# Design review: a two-helix binding face on a bacterial Fic/DOC family protein

The most distinctive residue of this site is a methionine. It sits near the end of a target helix, just before a proline-rich loop, and both contacting helices of the binder reach it. The target is a Fic/DOC family protein from bacteria, and the binder is a 76-residue minibinder. Structures and outcomes alike are computed here, judged from modelled complexes and not measured in a laboratory.

Target sequence: MVKQKVLLSEKVIKDIHSLVLMDNRADRGIYRRVPVTIMGAVHTPPQPYLLPTRMEQLIIKYQGCFSHVVERVSQFHLEFEAIHPFIDGNGRTGRLLLNLELMKEGYPPINIKFSDRKRYYDCFTSYHINGEDPSEMVSLVREYLEEELLRYIEIVRNANEMSKFQ

Starting design: QMSEEEIILAFIRLMMEYFEVPEDEDPSKEAIKKLIKDAKELIKILKGNPDNPFARTLIKVLEVWIKILKQMLNDQ

In silico complex, binder last:
């Protein structure tokens, strides 16, 4: 099977996290060594000794997934945040990874607005209470991408209208 | 010559600028101008690696994104 794109790896994830926590040398790029709970979450993240195995399994699952990129990145994002592998910076790291994987498929970046924060967190709750159904996160990501692509289509349409008068 | 890991991290730094827009706001005009400038500089660097398919994909994505950013700037 011919490799056509840079594969996601544990090294890439840790390197991105190192940038996210640039001012915290003790924790940057290192999986947490303490158990954690996520306030308001219905699931419990894995114990620290499981993190290398759980992250490896997640990456292998993602690399073997051939669904549309929006479905793949949404599922990955939900599982990454459920594992919660770092002591801090998981949300920012997860969203940067999501944009990296979208860019690899030729999509422009998305930025989930703070005003959508409740809907965003509800996607995680929906996933965990509905048998790991990713549909709400898939819809959120798809909607953001569609908005960015519509902006680009409008830019192209306006340029074509201007060229008619040249 | 940039490795693929270096290209990834350069893209990530640019995205971190994008996510630094405070709170529940669209980026300010100054933030948009800085993003455009930095995206253009990344494209220039990536063109130094024209045989790398990953660099070529990122150039295309950044070119699309710069047009979107310019439209956002004009709408404000």
């Amino acid at each position: 099977m011919v490799k056509q794109k840079v594969l996601l790896s544990e090294k890439v994830i840790k390197d991105i996290h190192s940038l996210v926590l640039m001012d915290n040398r003790a924790d940057r790029g290192i999986y947490r060594r303490v158990p954690v709970t996520i306030m308001g979450a219905v699931h419990t993240p894995p114990q620290p000794y499981l993190l290398p195995t759980r992250m490896e399994q997640l990456i292998i699952k993602y690399q073997g997934c051939f669904s549309h990129v929006v479905e793949r990145v949404s599922q990955f994002h939900l599982e990454f945040e459920a594992i919660h592998p770092f002591i801090d910076g998981n949300g920012r790291t997860g969203r940067l990874l999501l944009n990296l994987e979208l860019m690899k498929e030729g999509y422009p970046p998305i930025n989930i607005k703070f005003s959508d924060r409740k809907r965003y967190y509800d996607c995680f709750t929906s996933y965990h209470i509905n048998g790991e159904d990713p549909s709400e996160m898939v819809s959120l990501v798809r909607e953001y991408l569609e908005e960015e692509l519509l902006r680009y289509i409008e830019i192209v349409r306006n340029a074509n209208e201007m060229s008619k008068f040249q | 010559q940039m490795s693929e890991e270096e290209i990834i991290l350069a893209f990530i730094r640019l995205m971190m600028e994008y996510f630094e827009v405070p709170e529940d706001e669209d980026p300010s005009k100054e933030a948009i101008k800085k993003l455009i400038k930095d995206a253009k500089e990344l494209i220039k660097i990536l063109k130094g690696n024209p045989d790398n398919p990953f660099a070529r994909t990122l150039i295309k994505v950044l070119e699309v994104w710069i047009k979107i950013l310019k439209q956002m700037l004009n709408d404000q």

That methionine is the target's M103. Around it lie nonpolar target residues: V12, I16, L19, L96 and L100 on helices, and P108 and P109 in the loop. Polar and charged groups surround them, including the target's K11, N111, K113, E148 and R151.

The binder covers this surface with helix 1 and helix 3. From helix 1, I8, F11, I12 and M16 face the nonpolar helices. From helix 3, F54, L58 and V61 meet M103, while V64, K67 and I68 lie along the target's Y152, R151 and I155. This starting design is the first working design.

## 1. I8→N, F11→E and I68→V

This design makes two swaps on helix 1 and one on helix 3. Together they are computed to be strongly unfavorable, so the starting design stays the working design.

Before the swaps, I8 touches the target's V12 and L100, F11 covers N99, L100 and M103, and I68 rests against R151 and I155. Afterwards N8 and V68 have no lasting contact, and E11 is only marginally near M103 and P109. The binder also settles in a different pose. A likely factor is polarity: N8 and E11 put polar and charged groups where the target offers mostly nonpolar surface. The three effects cannot be separated.

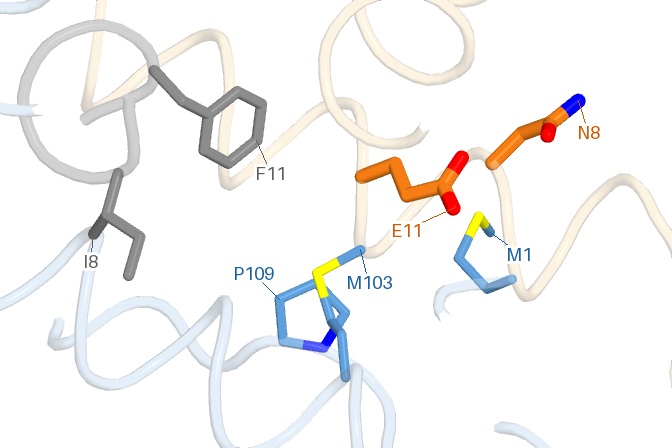
Close-up of I8→N and F11→E with the target's M1, M103 and P109, the old binder laid onto the new pose; old side chains are gray, new ones orange and target residues blue. Each close-up shows one of several predicted models, with close polar atoms joined by dashes; only those that persist from model to model count as bonds in the text.

## 2. L58→Y, V61→I and K67→R

All three swaps lie on helix 3. The set is expected to reduce affinity by a large margin, and the working design is unchanged.

In the working design, L58 touches the target's M103, V61 touches M103 and G106, and K67 lies against I155. With the swaps in place, the model does not settle on a reliable position for Y58, I61 or R67. Their new contacts therefore cannot be read, and nothing here shows which swap matters most.

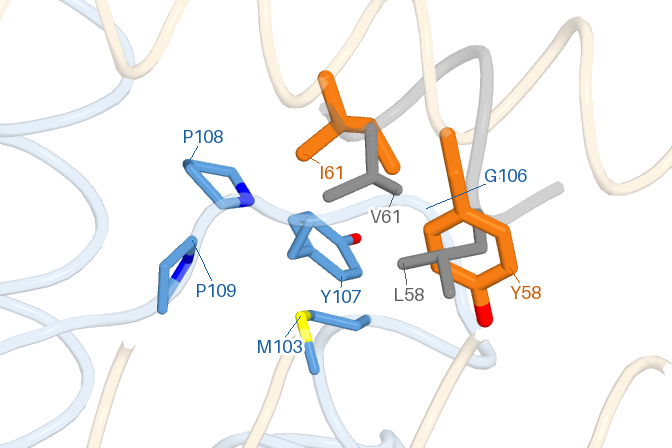
Close-up of L58→Y and V61→I with the target's M103, G106, Y107, P108 and P109.

## 3. V61→Y

This design changes one helix 3 residue, facing the start of the target's loop. Predicted binding is weaker, so V61 stays.

V61 touches the target's M103 and G106. Y61 keeps M103, gives up G106 and reaches P108 and P109. Elsewhere, the binder's I8 loses V12, F11 loses N99 and F54 loses V6. The inference is one of size: the larger tyrosine finds partners of its own, but accommodating it may cost contacts along the rest of the interface.

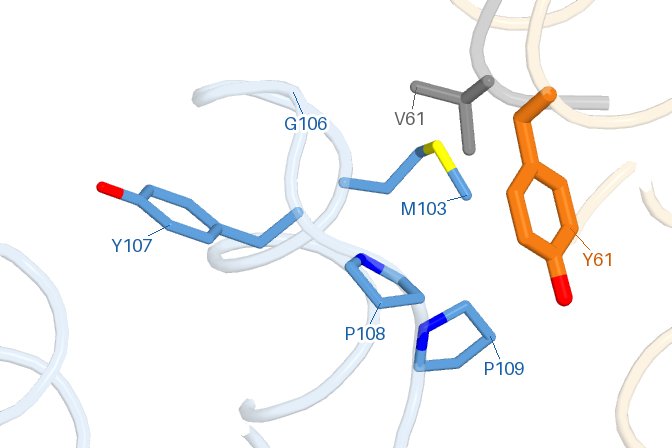
Close-up of V61→Y with the target's M103, G106, Y107, P108 and P109.

## 4. I12→W, D24→M and I68→E

The swaps fall on helix 1, the loop after it, and helix 3. In combination they are computed to be unfavorable, and the working design stands.

I12 begins against the target's I16, L19 and L96. W12 keeps L96 but turns to V20 and M22 as the binder shifts. D24 has only marginal contact with K113, F114 and S115, and M24 has none that lasts. E68 keeps I155 and forms a salt bridge with R151, a sensible pairing of opposite charges.

The shift also brings I8 to L19, R13 to M22 and a hydrogen bond from Y18 to R151. It costs E4 its contact with V6, I8 its contact with V12 and L9 its contact with D15. The new salt bridge evidently does not offset the whole set of changes, but the contacts do not say which swap is responsible.

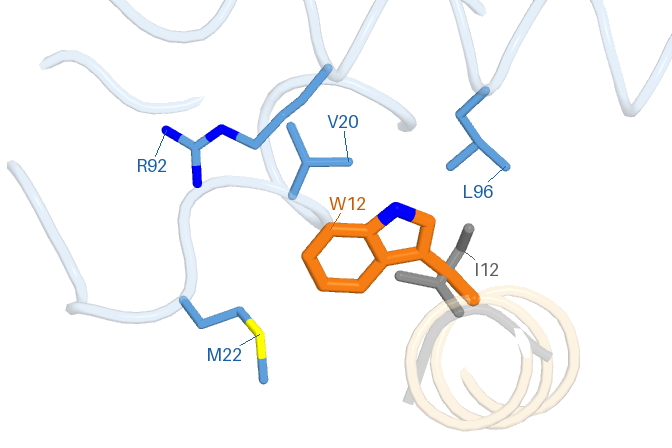
Close-up of I12→W with the target's V20, M22, R92 and L96, the old binder laid onto the new pose.

## 5. M16→N, Y18→F and D24→S

Two swaps are on helix 1 and one is in the loop that follows. The design is expected to reduce affinity sharply, and none of the swaps is kept.

M16 rests on the target's L19 and L96, Y18 on N111, and D24 makes marginal contact with K113, F114 and S115. The model gives no dependable placement for the replacements. N16 does put a polar side chain where a nonpolar one faced two leucines, which may contribute, but the result belongs to all three swaps.

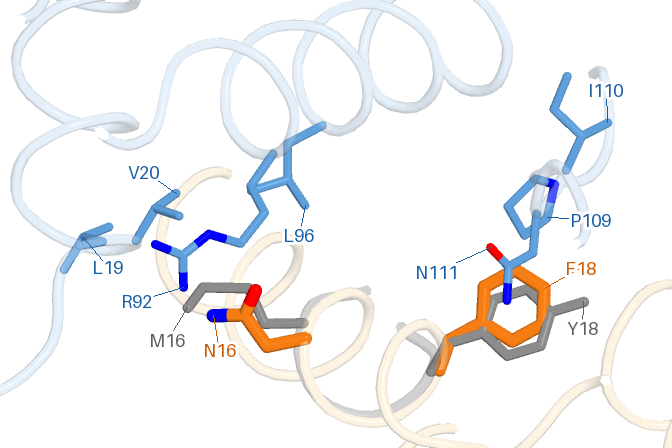
Close-up of M16→N and Y18→F with the target's L19, V20, R92, L96, P109, I110 and N111.

## 6. L58→E

This single swap is on helix 3, at a position facing the target's M103. It is computed to be highly unfavorable, so L58 remains.

L58 is a nonpolar side chain against a nonpolar partner. E58 brings a negative charge to the same place, and the model cannot position it reliably. A plausible reading is that M103 gives that charge no suitable partner.

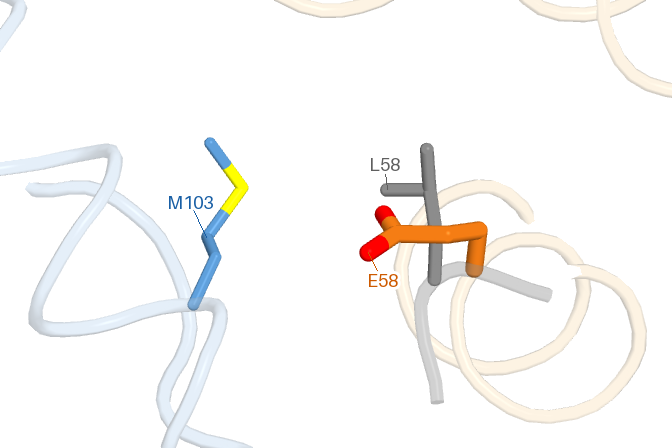
Close-up of L58→E with the target's M103.

## 7. F54→L

One residue changes, near the start of helix 3. The swap is expected to enhance affinity, and this becomes the working design.

F54 spans the target's V6, M103 and K104. L54 keeps only M103. Meanwhile, the binder's T57 gains M103 and K104, and I68 gains E148. There are losses too: I8 no longer touches V12, and L9 no longer touches D15. One inference fits the pattern: the smaller leucine stays nonpolar against M103 while leaving room for its neighbor T57 to approach.

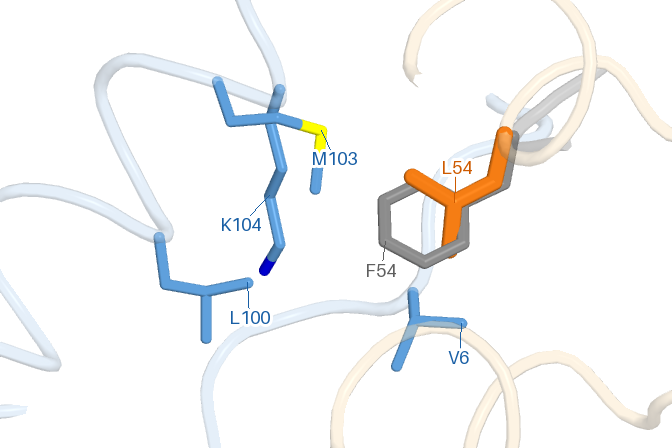
Close-up of F54→L with the target's V6, L100, M103 and K104.

## 8. P22→E, E23→D and N52→D

Two swaps sit at the end of helix 1, and the third is in the loop before helix 3. Predicted binding is stronger for the set, which is added to L54 to give the new working design.

P22 has no lasting target contact, and E23 rests on the target's F114. E22 now forms a hydrogen bond to N111 and salt bridges with K113 and R151, although the target's like-charged E148 is close by. D23 also forms a hydrogen bond to N111 and a salt bridge with K113. Residue 52 touches nothing steadily before or after.

The binder shifts slightly in its contacts elsewhere: L9 gains D15 and I16, and M15 gains N99, while F11 loses N99 and L100, and Y18 loses N111. The likeliest help is charge, with acidic side chains meeting basic target residues. E22 and D23 arrive together, so their shares are unknown.

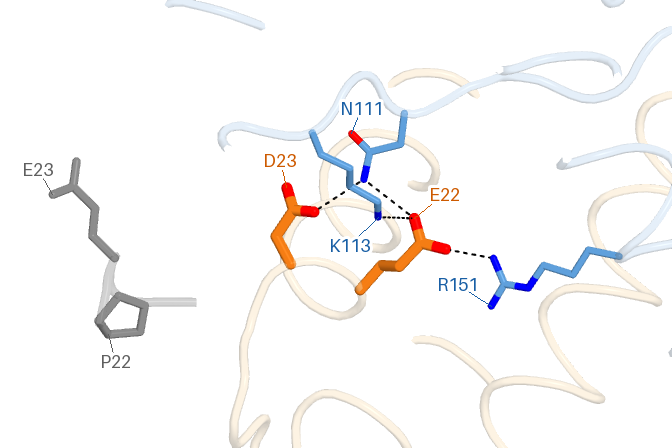
Close-up of P22→E and E23→D with the target's N111, K113 and R151, the old binder laid onto the new pose.

## 9. M16→W, E22→Q and D52→Q

This design changes two helix 1 positions and one loop position. Together the swaps are computed to be strongly unfavorable, and the working design keeps M16, E22 and D52.

M16 touches the target's L19 and L96, whereas W16 leaves both for R92. Q22 has no negative charge, and in place of E22's polar contacts it has only marginal contact with R151. D23 also loses its salt bridge with K113, and both L54 and L58 lose M103. New contacts from F19 and W65 to P109 do not make up for this. Losing the charge at 22 is one likely contributor, alongside the change at 16. Residue 52 still has no steady contact.

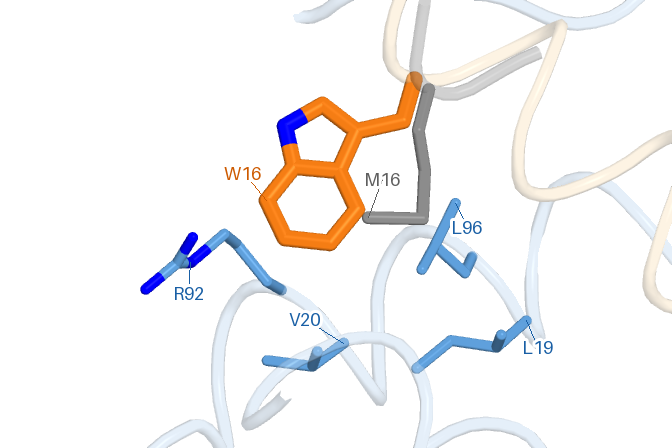
Close-up of M16→W with the target's L19, V20, R92 and L96.

## 10. M16→F, Y18→E and V64→M

Helix 1 takes two swaps and helix 3 takes one. Predicted binding is much weaker, and the working design does not change.

M16 starts on the target's L19 and L96, and V64 on Y152 and I155. Y18 has only slight contact with R151. None of the three new side chains is placed reliably, so the contacts cannot explain the loss or divide it among the swaps.

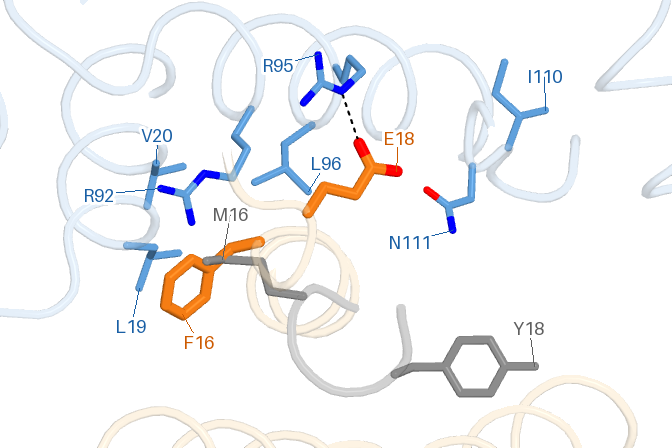
Close-up of M16→F and Y18→E with the target's L19, V20, R92, R95, L96, I110 and N111.

## 11. M16→L, D52→Y and T57→A

The swaps are on helix 1, in the loop before helix 3, and on helix 3 itself. The combination is expected to reduce affinity, so the working design is retained.

L16 keeps the target's L96 but loses L19. A57 has only a marginal touch on M103, where T57 reaches both M103 and G106. Y52 makes no lasting contact, as D52 did not. Further off, E22 and D23 both lose their salt bridges with K113, and M15 exchanges M103 for L96. R13 gains M22 and P53 gains K5. Smaller side chains at 16 and 57 may cover less of the target, though the lost salt bridges could matter as well.

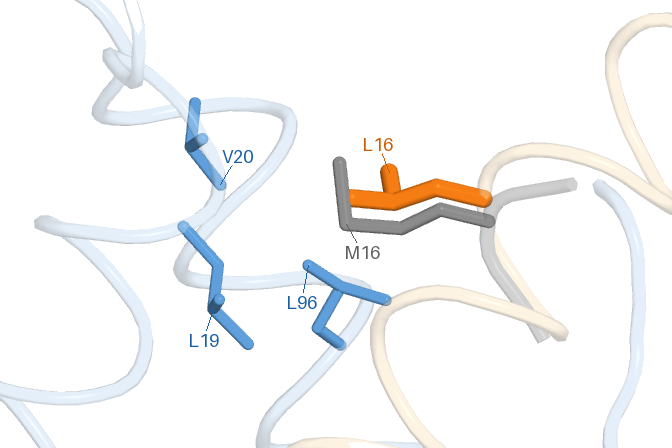
Close-up of M16→L with the target's L19, V20 and L96.

## 12. E4→Q, F11→L and K67→R

Two swaps are on helix 1 and one is on helix 3. As a set they are computed to be unfavorable, and all three original residues stay.

Q4 loses E4's contact with the target's V6. L11 still meets M103, as F11 does. R67 keeps I155 but gives up A159, despite carrying the same positive charge as K67. L54 and T57 both lose M103, while R13 gains L19, M15 gains L96 and F19 gains P109. The weaker hold on M103 from helix 3 may be part of the reason, but no single swap can be blamed.

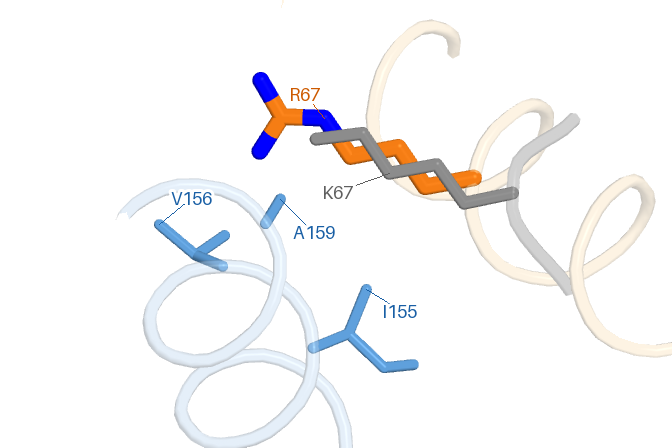
Close-up of K67→R with the target's I155, V156 and A159.

## 13. E5→M

This single swap is near the start of helix 1. It is computed to be neutral, with predicted binding about the same, and the working design keeps E5.

E5 forms a salt bridge with the target's K11 but sits close to D15, which has the same charge. M5 gives up the salt bridge and touches V12 instead. A nonpolar contact may roughly replace a charge pairing that was already partly offset by D15.

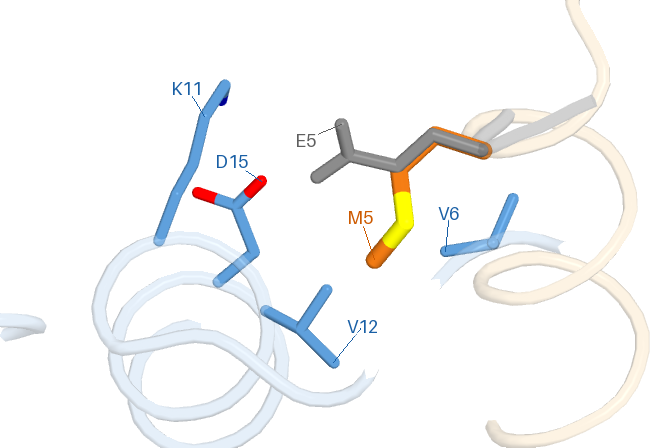
Close-up of E5→M with the target's V6, K11, V12 and D15.

## 14. I12→W

Here the tryptophan at position 12 of helix 1 is tried alone. It is expected to reduce affinity by a large margin, so I12 stays.

W12 keeps the target's I16, L19 and L96 and adds N99, L100 and M103. Yet I8 loses V6 and L100, and L9 loses D15. The bulk of tryptophan may displace its helix 1 neighbors. More contact at one residue does not bring a better predicted interface.

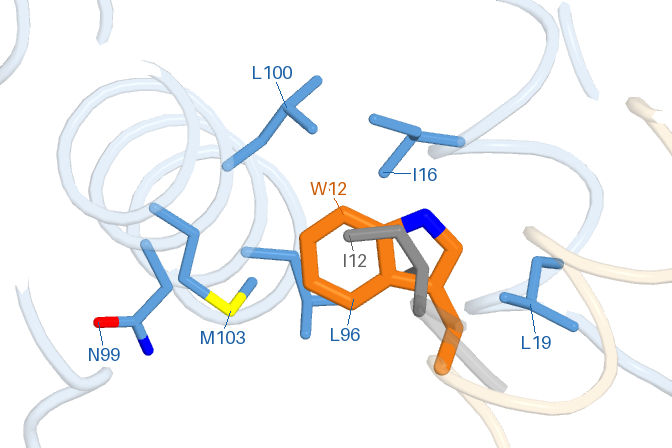
Close-up of I12→W with the target's I16, L19, L96, N99, L100 and M103.

## 15. F11→L, E22→H and D23→G

All three swaps are on helix 1, two of them at its end. Predicted binding is weaker, and the working design keeps F11, E22 and D23.

L11 still touches the target's M103. At position 22, the salt bridges with K113 and R151 disappear, leaving a hydrogen bond to N111 made by the binder's backbone, not by the histidine side chain. G23 is only marginally near N111. L9 loses I16, M15 loses P109 and L54 loses M103, while E5 packs against K11, I12 gains L100 and R13 gains L19. Removing both acidic side chains is a likely contributor, though F11→L is not isolated.

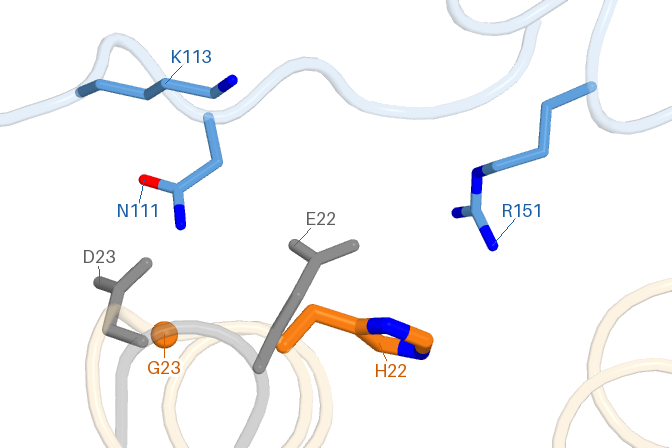
Close-up of E22→H and D23→G with the target's N111, K113 and R151.

## 16. Y18→H, L54→A and L58→V

One swap is on helix 1 and two are on helix 3. Together they are computed to be strongly unfavorable, and the working design is unchanged.

A54 loses L54's contacts with the target's M103 and K104. V58 still touches M103, and H18 has no lasting contact in place of Y18's slight one with R151. The binder shifts: L9 loses I16, M15 loses M103, and E22 loses its hydrogen bond to N111. In return, R13 gains L19, V61 gains M103, and D24 forms a hydrogen bond to the backbone of S115. Alanine's small size at 54 probably leaves M103 less covered, but the swaps are not separated.

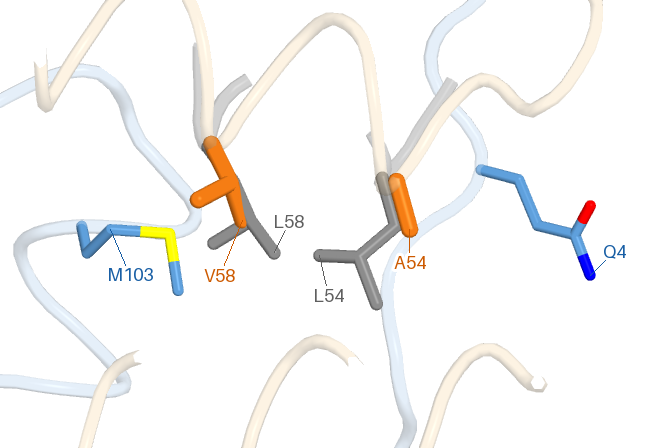
Close-up of L54→A and L58→V with the target's Q4 and M103, the old binder laid onto the new pose.

## The overall best design

The best design overall is the one that combines F54→L with P22→E, E23→D and N52→D. Its predicted binding is far stronger than that of the starting design.

Final design: QMSEEEIILAFIRLMMEYFEVEDDEDPSKEAIKKLIKDAKELIKILKGNPDDPLARTLIKVLEVWIKILKQMLNDQ

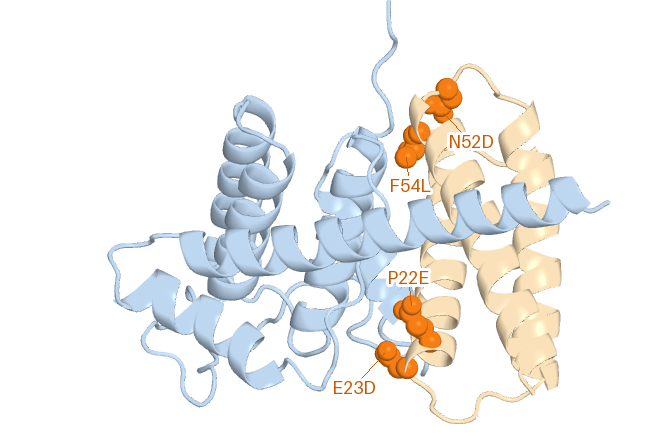
The whole final complex, with the target in pale blue, the binder in pale orange and the side chains that differ from the start shown as orange spheres.

## What this target wants from a binder

The predictions favor nonpolar side chains of fitting size around the target's M103. At position 54, leucine is favored over phenylalanine, a comparison made with that swap alone; alanine fares badly, but only alongside other changes. At 58, leucine is favored, and glutamate is clearly unfavorable by itself. At 61, valine is favored over tyrosine.

On helix 1, isoleucine at 12 suits the target's I16, L19 and L96. Tryptophan there is unfavorable both alone and in company, even when it touches more of the target. Methionine at 16 is the safest choice against L19 and L96: asparagine, tryptophan, phenylalanine and leucine all appear in weaker designs, though never alone. Keeping I8 and F11 is also prudent, with the same doubt.

At the end of helix 1, the predictions favor acidic side chains at 22 and 23, facing the target's N111, K113 and R151. Designs that remove that charge are weaker, but always with other swaps present. Position 5 is more tolerant, since glutamate and methionine come out about equal. Position 52 makes no steady contact with any residue tried, so its own effect remains unknown.

What to avoid is a charge facing M103, or extra bulk that gains local contacts while neighboring residues lose theirs. The predictions favor judging each swap by the whole interface, not only by the residue that changes.